# Design review: a minibinder for a cyanovirin-N domain protein

The target is a cyanovirin-N domain-containing protein from Cordycipitaceae.

Target sequence: MYAPVVAAVTLLATGAVAQGLTYDTFDDRCKYLNVLGSGKKGQTAITAACLDDAGKRWQTTLNLNLCIGNDAGKLAWQDNGNFDQTCRPCTIGQLDNGPARNLGLKCNCLPAPNAVPKYTDLAVSPNNSDALGVKLVDGRFVCGSHQGDKVERN

Starting binder sequence: DRLLRYAGEAARYLRERDSERFLDAFSRLTREIDRLSRSPARRRRLVARALAVFRERFSGETRRDLEEVFDQML

Folding the sequences together gives this model.
């Protein structure tokens, strides 16, 4: 809430984050949220620079196939759902409905074999109340029993 | 022109009922549109060019579904 925190947000606004939009989430405890591996089966993950409980910032990456599935063309939380077998490509972005900073995974998913894909999205913001929803735990993204990486950023 | 090549590949795999190769080609097409889209107006033109490839190859409900999915890219 202090001037240094505003300066960090301003840095993102200056385009220092370069190509592809990134987002801050979890009350700015995570910065530069983006999606990785979109378009490659089995590899779709989210990554961000997140604070641990001691205030140190780590890079955390979580493969979303561990917690998201495709329910007849609709993204849904599902343990080991392997959604990107039938949903490609995916991006991360703001959703039009709801409060500011309502971030979602946005994909085109097959509703059935050999069907035309349909657009679908799933909110992954800190307002996710689903038990399999993405949480921030001591610098790691976590969903259900699955934990993301926690890597030094120096 | 990679846009038209990817659209043609995706349309072919959809006609061939090869969902795996279709999703791969469709993903490449979508990313190429994103890479080239510098403005909403340019995005509309790129989407229209890609959709035209599909409209020539499909009709009926399949065409309507394709129009819907491309409209969602805007």

Every structure and every effect on binding described here comes from computation, not from experiment.

## 1. Mutant S27A

The replacement S27A is predicted to destabilize binding relative to the starting design, which remains the template for further changes. S27, on binder helix 2, rests against target R88 and P89, and alanine keeps both contacts. The hydroxyl is gone, but the contacts do not show why that should matter.

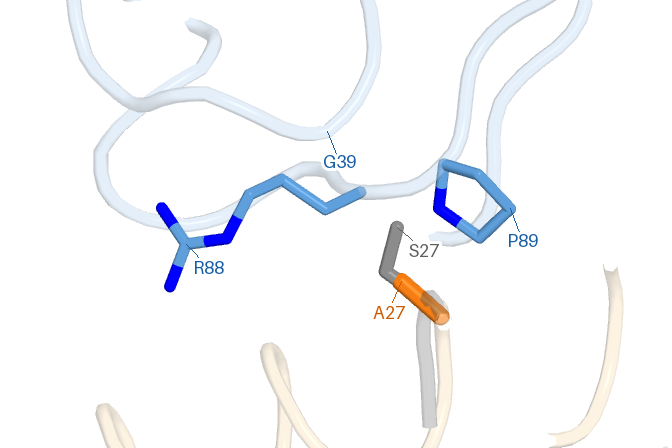
S27A, with the old side chain in gray, the new one in orange, and target G39, R88 and P89 in blue. Dashes in these pictures mark polar contacts in a single prediction; the discussion ignores those that don't recur across predictions.

## 2. Mutant L14F, D24L

With L14F and D24L, predicted binding weakens. On binder helix 1, L14 only grazes target N114, A115 and V116, while phenylalanine settles against the last two. On helix 2, D24 forms a salt bridge with target R88, whereas leucine merely brushes target G39. Losing the charge pair is the likelier cost, although neither replacement is tested alone.

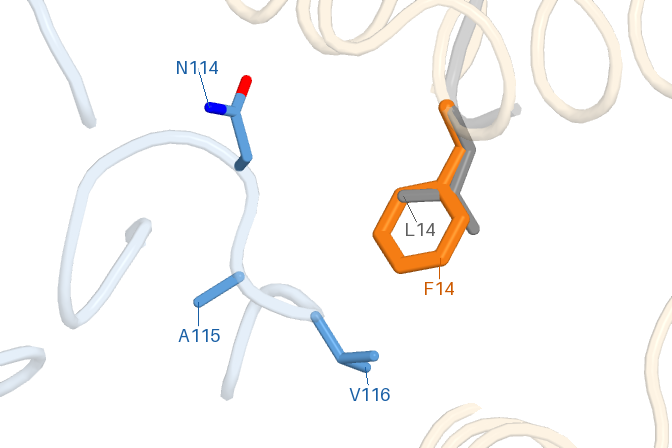
L14F beside target N114, A115 and V116, with the old binder laid onto the new pose.

## 3. Mutant Q72L

Q72L amounts to a predicted setback. Q72, on binder helix 4, lies against target Y119, and leucine hardly reaches that ring. The shorter, branched side chain probably gives up useful contact despite being more hydrophobic.

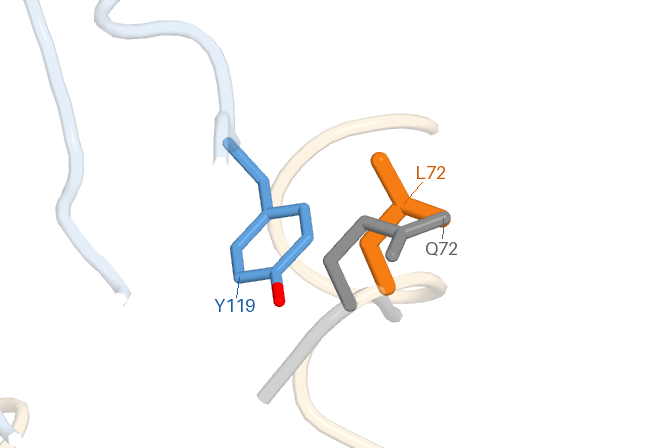
Q72L beside target Y119.

## 4. Mutant R17T, D24W

Combining R17T and D24W is expected to give a far worse binder. In the template, binder loop residue R17 leans on target N114, and D24 pairs with target R88. The mutant cannot be placed reliably on the target, so its contacts are unknown. Tryptophan cannot form the salt bridge and threonine has much less reach than arginine, so either could contribute.

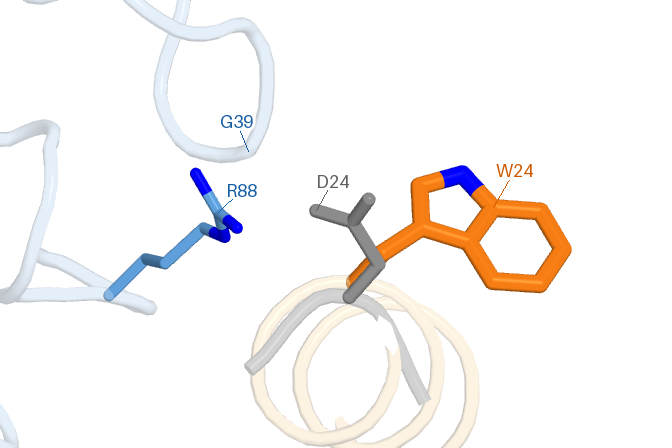
D24W with target G39 and R88.

## 5. Mutant L23Y, V69P

The binder bearing L23Y and V69P is predicted to hold the target far less well than the template. L23, on helix 2, nestles among target T86, R88 and L110, while V69, on helix 4, meets target V116. No dependable binding arrangement emerges for the mutant. Tyrosine may be too large for the leucine's space, and proline may disrupt helix 4, but the two effects cannot be separated.

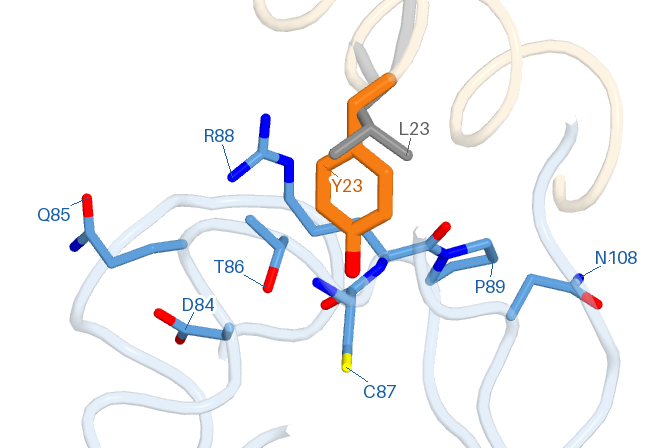
L23Y laid onto the earlier design's pose, with target D84, Q85, T86, C87, R88, P89 and N108.

## 6. Mutant D65M

The computed verdict on D65M is that it destabilizes binding. Both aspartate and methionine at this helix 4 position touch target V116, so the greasier side chain gains no new partner. Elsewhere, binder F26 loses contact with target P117, which suggests a small shift in how the binder sits.

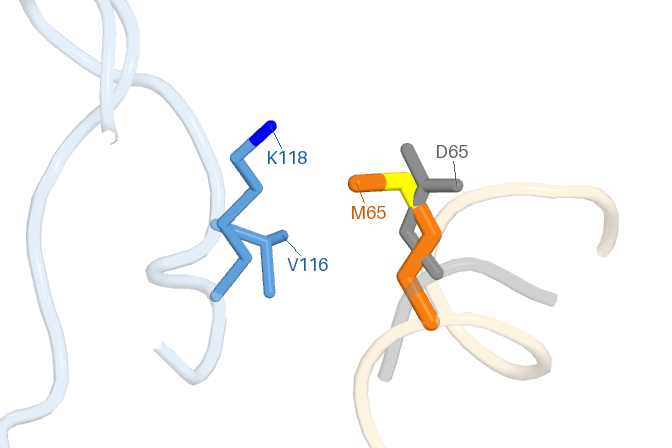
D65M beside target V116 and K118.

## 7. Mutant F26R

With F26R, modelled binding weakens sharply. F26, on binder helix 2, lies against target N108 and P117, whereas the arginine mutant has no trustworthy placement. Aromatic rings stack well on proline, and a flexible, charged side chain is probably a poor substitute on this surface.

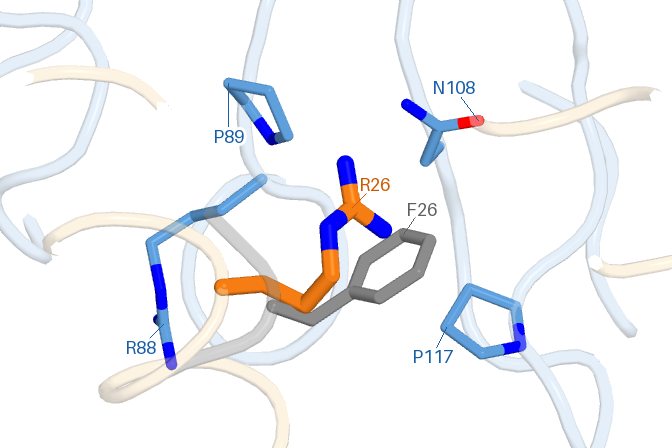
F26R among target R88, P89, N108 and P117.

## 8. Mutant L23V, L66M

Together, L23V and L66M are a large predicted setback. In the template, L23 contacts target T86, R88 and L110, and L66, on helix 4, contacts target V116. How the mutant would dock is uncertain. Valine may be too short to fill the space at 23, though the more flexible methionine at 66 could share the blame.

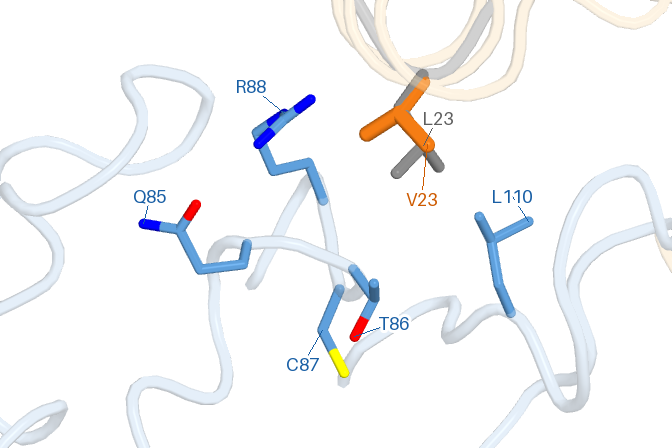
L23V laid onto the earlier design's pose, with target Q85, T86, C87, R88 and L110.

## 9. Mutant S19N

S19N is expected to make a much worse binder. S19, early in binder helix 2, hydrogen-bonds to both the backbone and the side chain of target N114. Asparagine keeps only the backbone bond and presses against target L110 and N114, while binder D65 gains a salt bridge with target K118. The larger amide may fit awkwardly, but the contacts do not account for so large a loss.

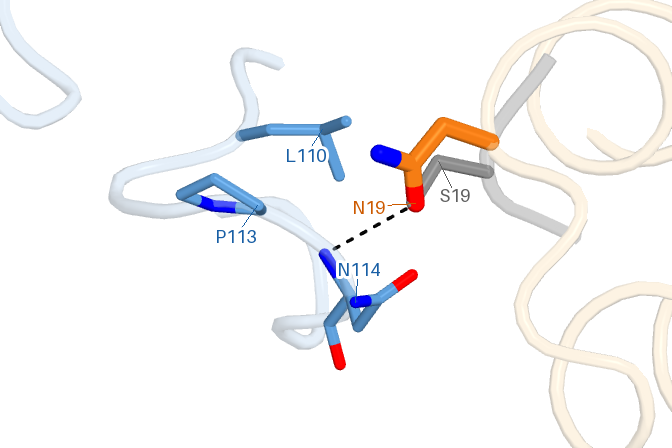
S19N with target L110, P113 and N114.

## 10. Mutant L23I

The binder bearing L23I is predicted to hold the target about as well as the template, which is still the starting design. Isoleucine keeps the contacts with target R88 and L110 and gives up the one with target T86. An aliphatic side chain of leucine's size appears sufficient here, even with different branching. The replacement is not carried forward.

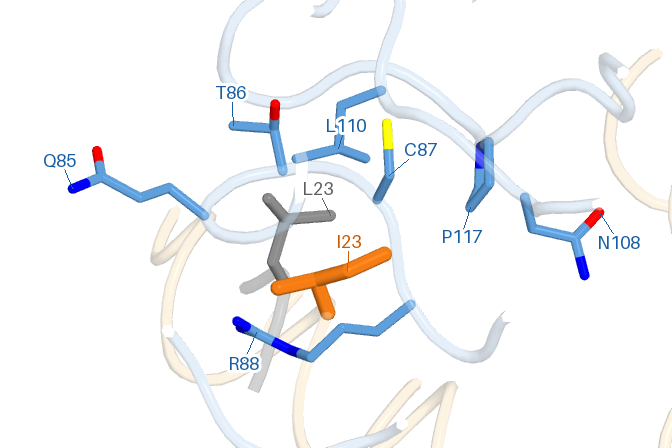
L23I among target Q85, T86, C87, R88, N108, L110 and P117.

## 11. Mutant R17H, Q72R

The pair R17H and Q72R is computed to stabilize binding, and this mutant becomes the template. Histidine keeps the binder loop's contact with target N114, and arginine keeps helix 4 against target Y119. Binder F26 meanwhile trades target P117 for target P89. Arginine's long, cationic side chain suits an aromatic neighbor, which may help, but neither replacement can take the credit alone.

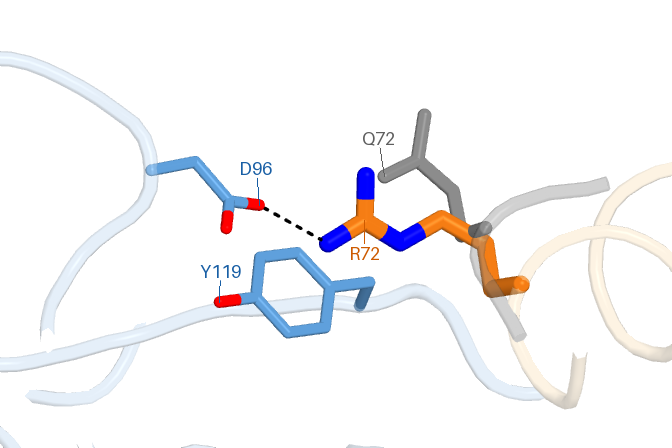
Q72R with target D96 and Y119.

## 12. Mutant H17R, R31L

With H17R and R31L, predicted binding improves. Position 17 returns to arginine and still touches target N114. On helix 2, R31 only skims target S38 and G39, and leucine skims just S38.

The clearer changes lie elsewhere. Binder E20, F22 and F26 gain contact with target K41, L110 and P117, respectively, while E20 loses a backbone hydrogen bond to target R88. The benefit may therefore come from a better seating of helix 2. This mutant becomes the template, differing from the start by R31L and Q72R.

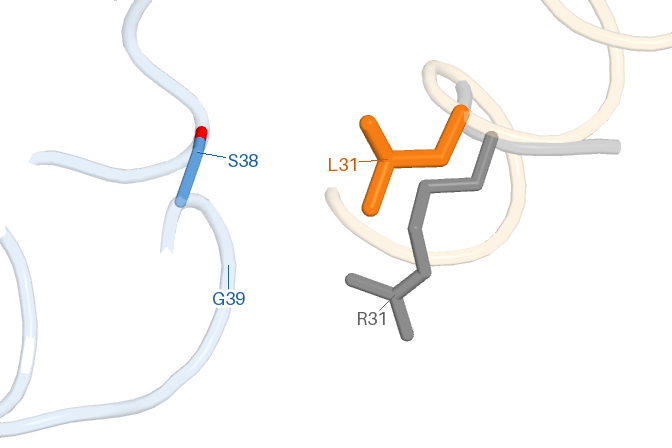
R31L beside target S38 and G39.

## 13. Mutant S27A

On the current template, S27A is a neutral change in the prediction, and serine is retained. Alanine again preserves the contacts with target R88 and P89, although binder E20 loses its close packing against target K41. The same replacement is unfavorable in the starting design, so its cost seems to depend on the surrounding sequence.

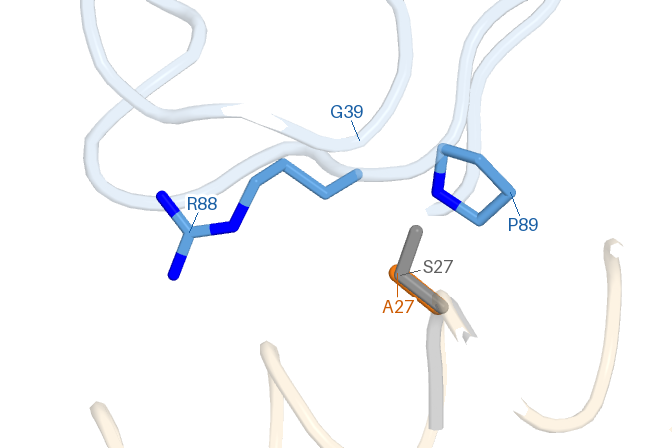
S27A with target G39, R88 and P89.

## 14. Mutant L31E, R72E

L31E with R72E is expected to give a worse binder. Position 31 stays in marginal contact with target S38. In this template, R72 both lies against target Y119 and forms a salt bridge with target D96, and glutamate keeps only the ring contact. Binder E20 also exchanges its packing against target K41 for a backbone hydrogen bond to target R88. Placing a negative charge near D96 is a plausible cause, though it is not isolated.

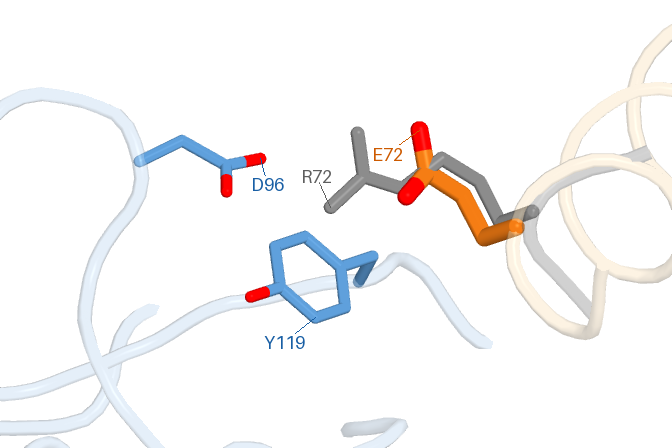
R72E with target D96 and Y119.

## 15. Mutant S27L

The binder bearing S27L is predicted to hold the target far less well than the template, and its position on the target is unresolved. Serine and alanine both fit against target R88 and P89. Leucine probably needs more room than is available there and keeps helix 2 from seating.

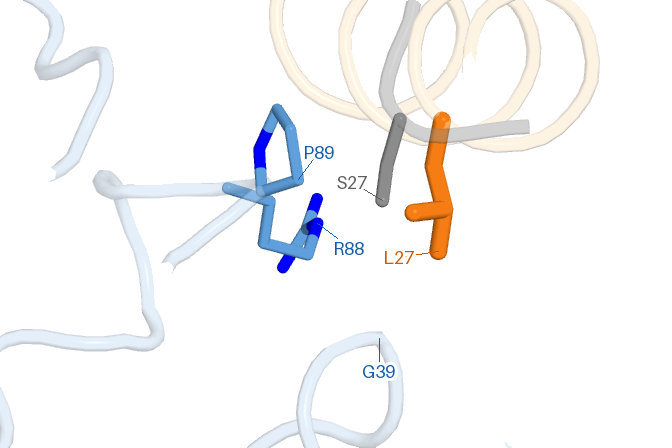
S27L beside target G39, R88 and P89.

## 16. Mutant S19P

The computed verdict on S19P is neutral for binding, and the template keeps serine. Proline gives up the hydrogen bonds to target N114 and instead rests on target P113, while binder E20 loses its packing against target K41. Proline is often tolerated at the start of a helix, and its new contact may offset the losses. This suggests that the trouble with S19N lies in shape more than in a missing hydrogen bond.

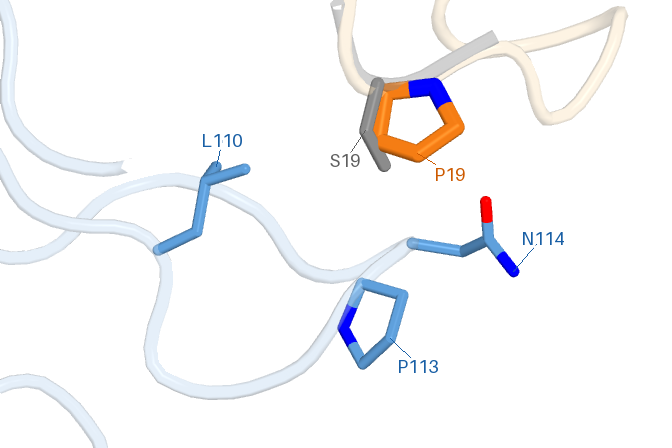
S19P with target L110, P113 and N114.

## 17. Mutant F26D, R72F

With F26D and R72F, modelled binding weakens greatly, leaving no credible bound arrangement. In the template, F26 meets target N108 and P117, and R72 engages target D96 and Y119. As with F26R, a charge takes the place of the ring at 26, which is probably costly. Phenylalanine at 72 also cannot pair with D96 and may add to the loss.

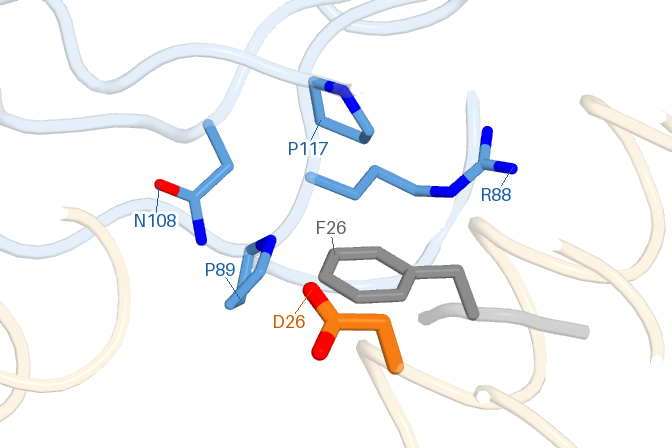
F26D among target R88, P89, N108 and P117.

## 18. Mutant V69F

V69F is a predicted improvement and is carried forward. In the template, V69 on helix 4 has only glancing contact with target V116 and P117. Phenylalanine reaches farther and lies against target N108 and P117. Binder F26 loses its contact with target N108 and binder T30 its contact with target P89, but the larger ring apparently fills enough space to outweigh both.

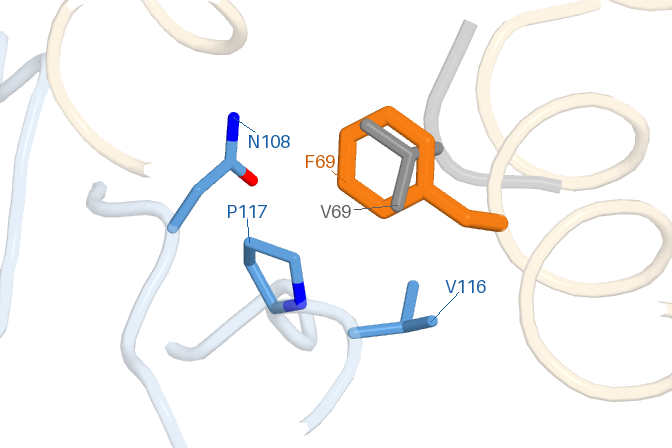
V69F with target N108, V116 and P117.

## The resulting design

The best design carries R31L, V69F and Q72R. It is predicted to bind far better than the starting design, and its interface is modelled with confidence.

Final binder sequence: DRLLRYAGEAARYLRERDSERFLDAFSRLTLEIDRLSRSPARRRRLVARALAVFRERFSGETRRDLEEFFDRML

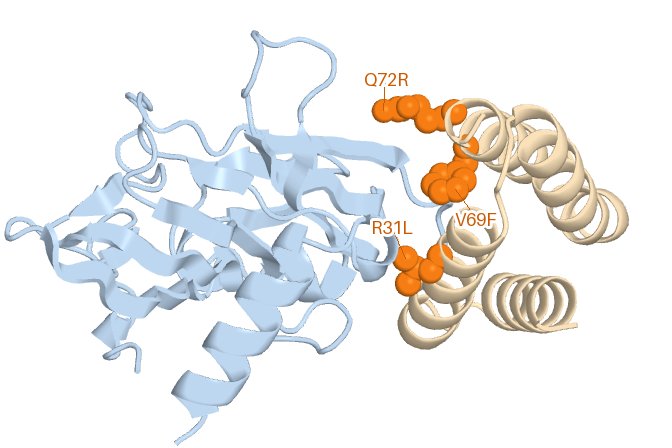
The whole final complex, with the target in pale blue, the binder in pale orange, and the side chains that differ from the start as orange spheres.

## What this target wants from a binder

The predictions favor a nonpolar center built from binder helices 2 and 4. Position 23 suits leucine or isoleucine, facing target R88 and L110. Binder F22, F26 and F69 gather around target P117, and phenylalanine at 69 is the only replacement that improves predicted binding when tested alone. Binder D65 and L66 flank this center at target V116, and binder L31 reaches target P89 in the final model.

Around the center, the predictions favor complementary charges: binder E20 opposite target K41, and binder D24 opposite target R88. Arginine at binder position 72 lies against target Y119 and pairs with target D96 in some models, though not the final one. The case for these charges is less direct, since E20 is never varied and the charges at 24 and 72 change only alongside other replacements. Binder positions 19 and 27 appear to need compact side chains: serine or proline at 19, near target P113 and N114, and preferably serine at 27.

The clearest things to avoid are a charge in place of the ring at 26, bulk at 27 and asparagine at 19. Methionine at 65 and leucine at 72 carry smaller predicted costs. Tyrosine or valine at 23, hydrophobic residues at 24, proline at 69 and glutamate at 72 are also suspect, although each is seen only in a double mutant.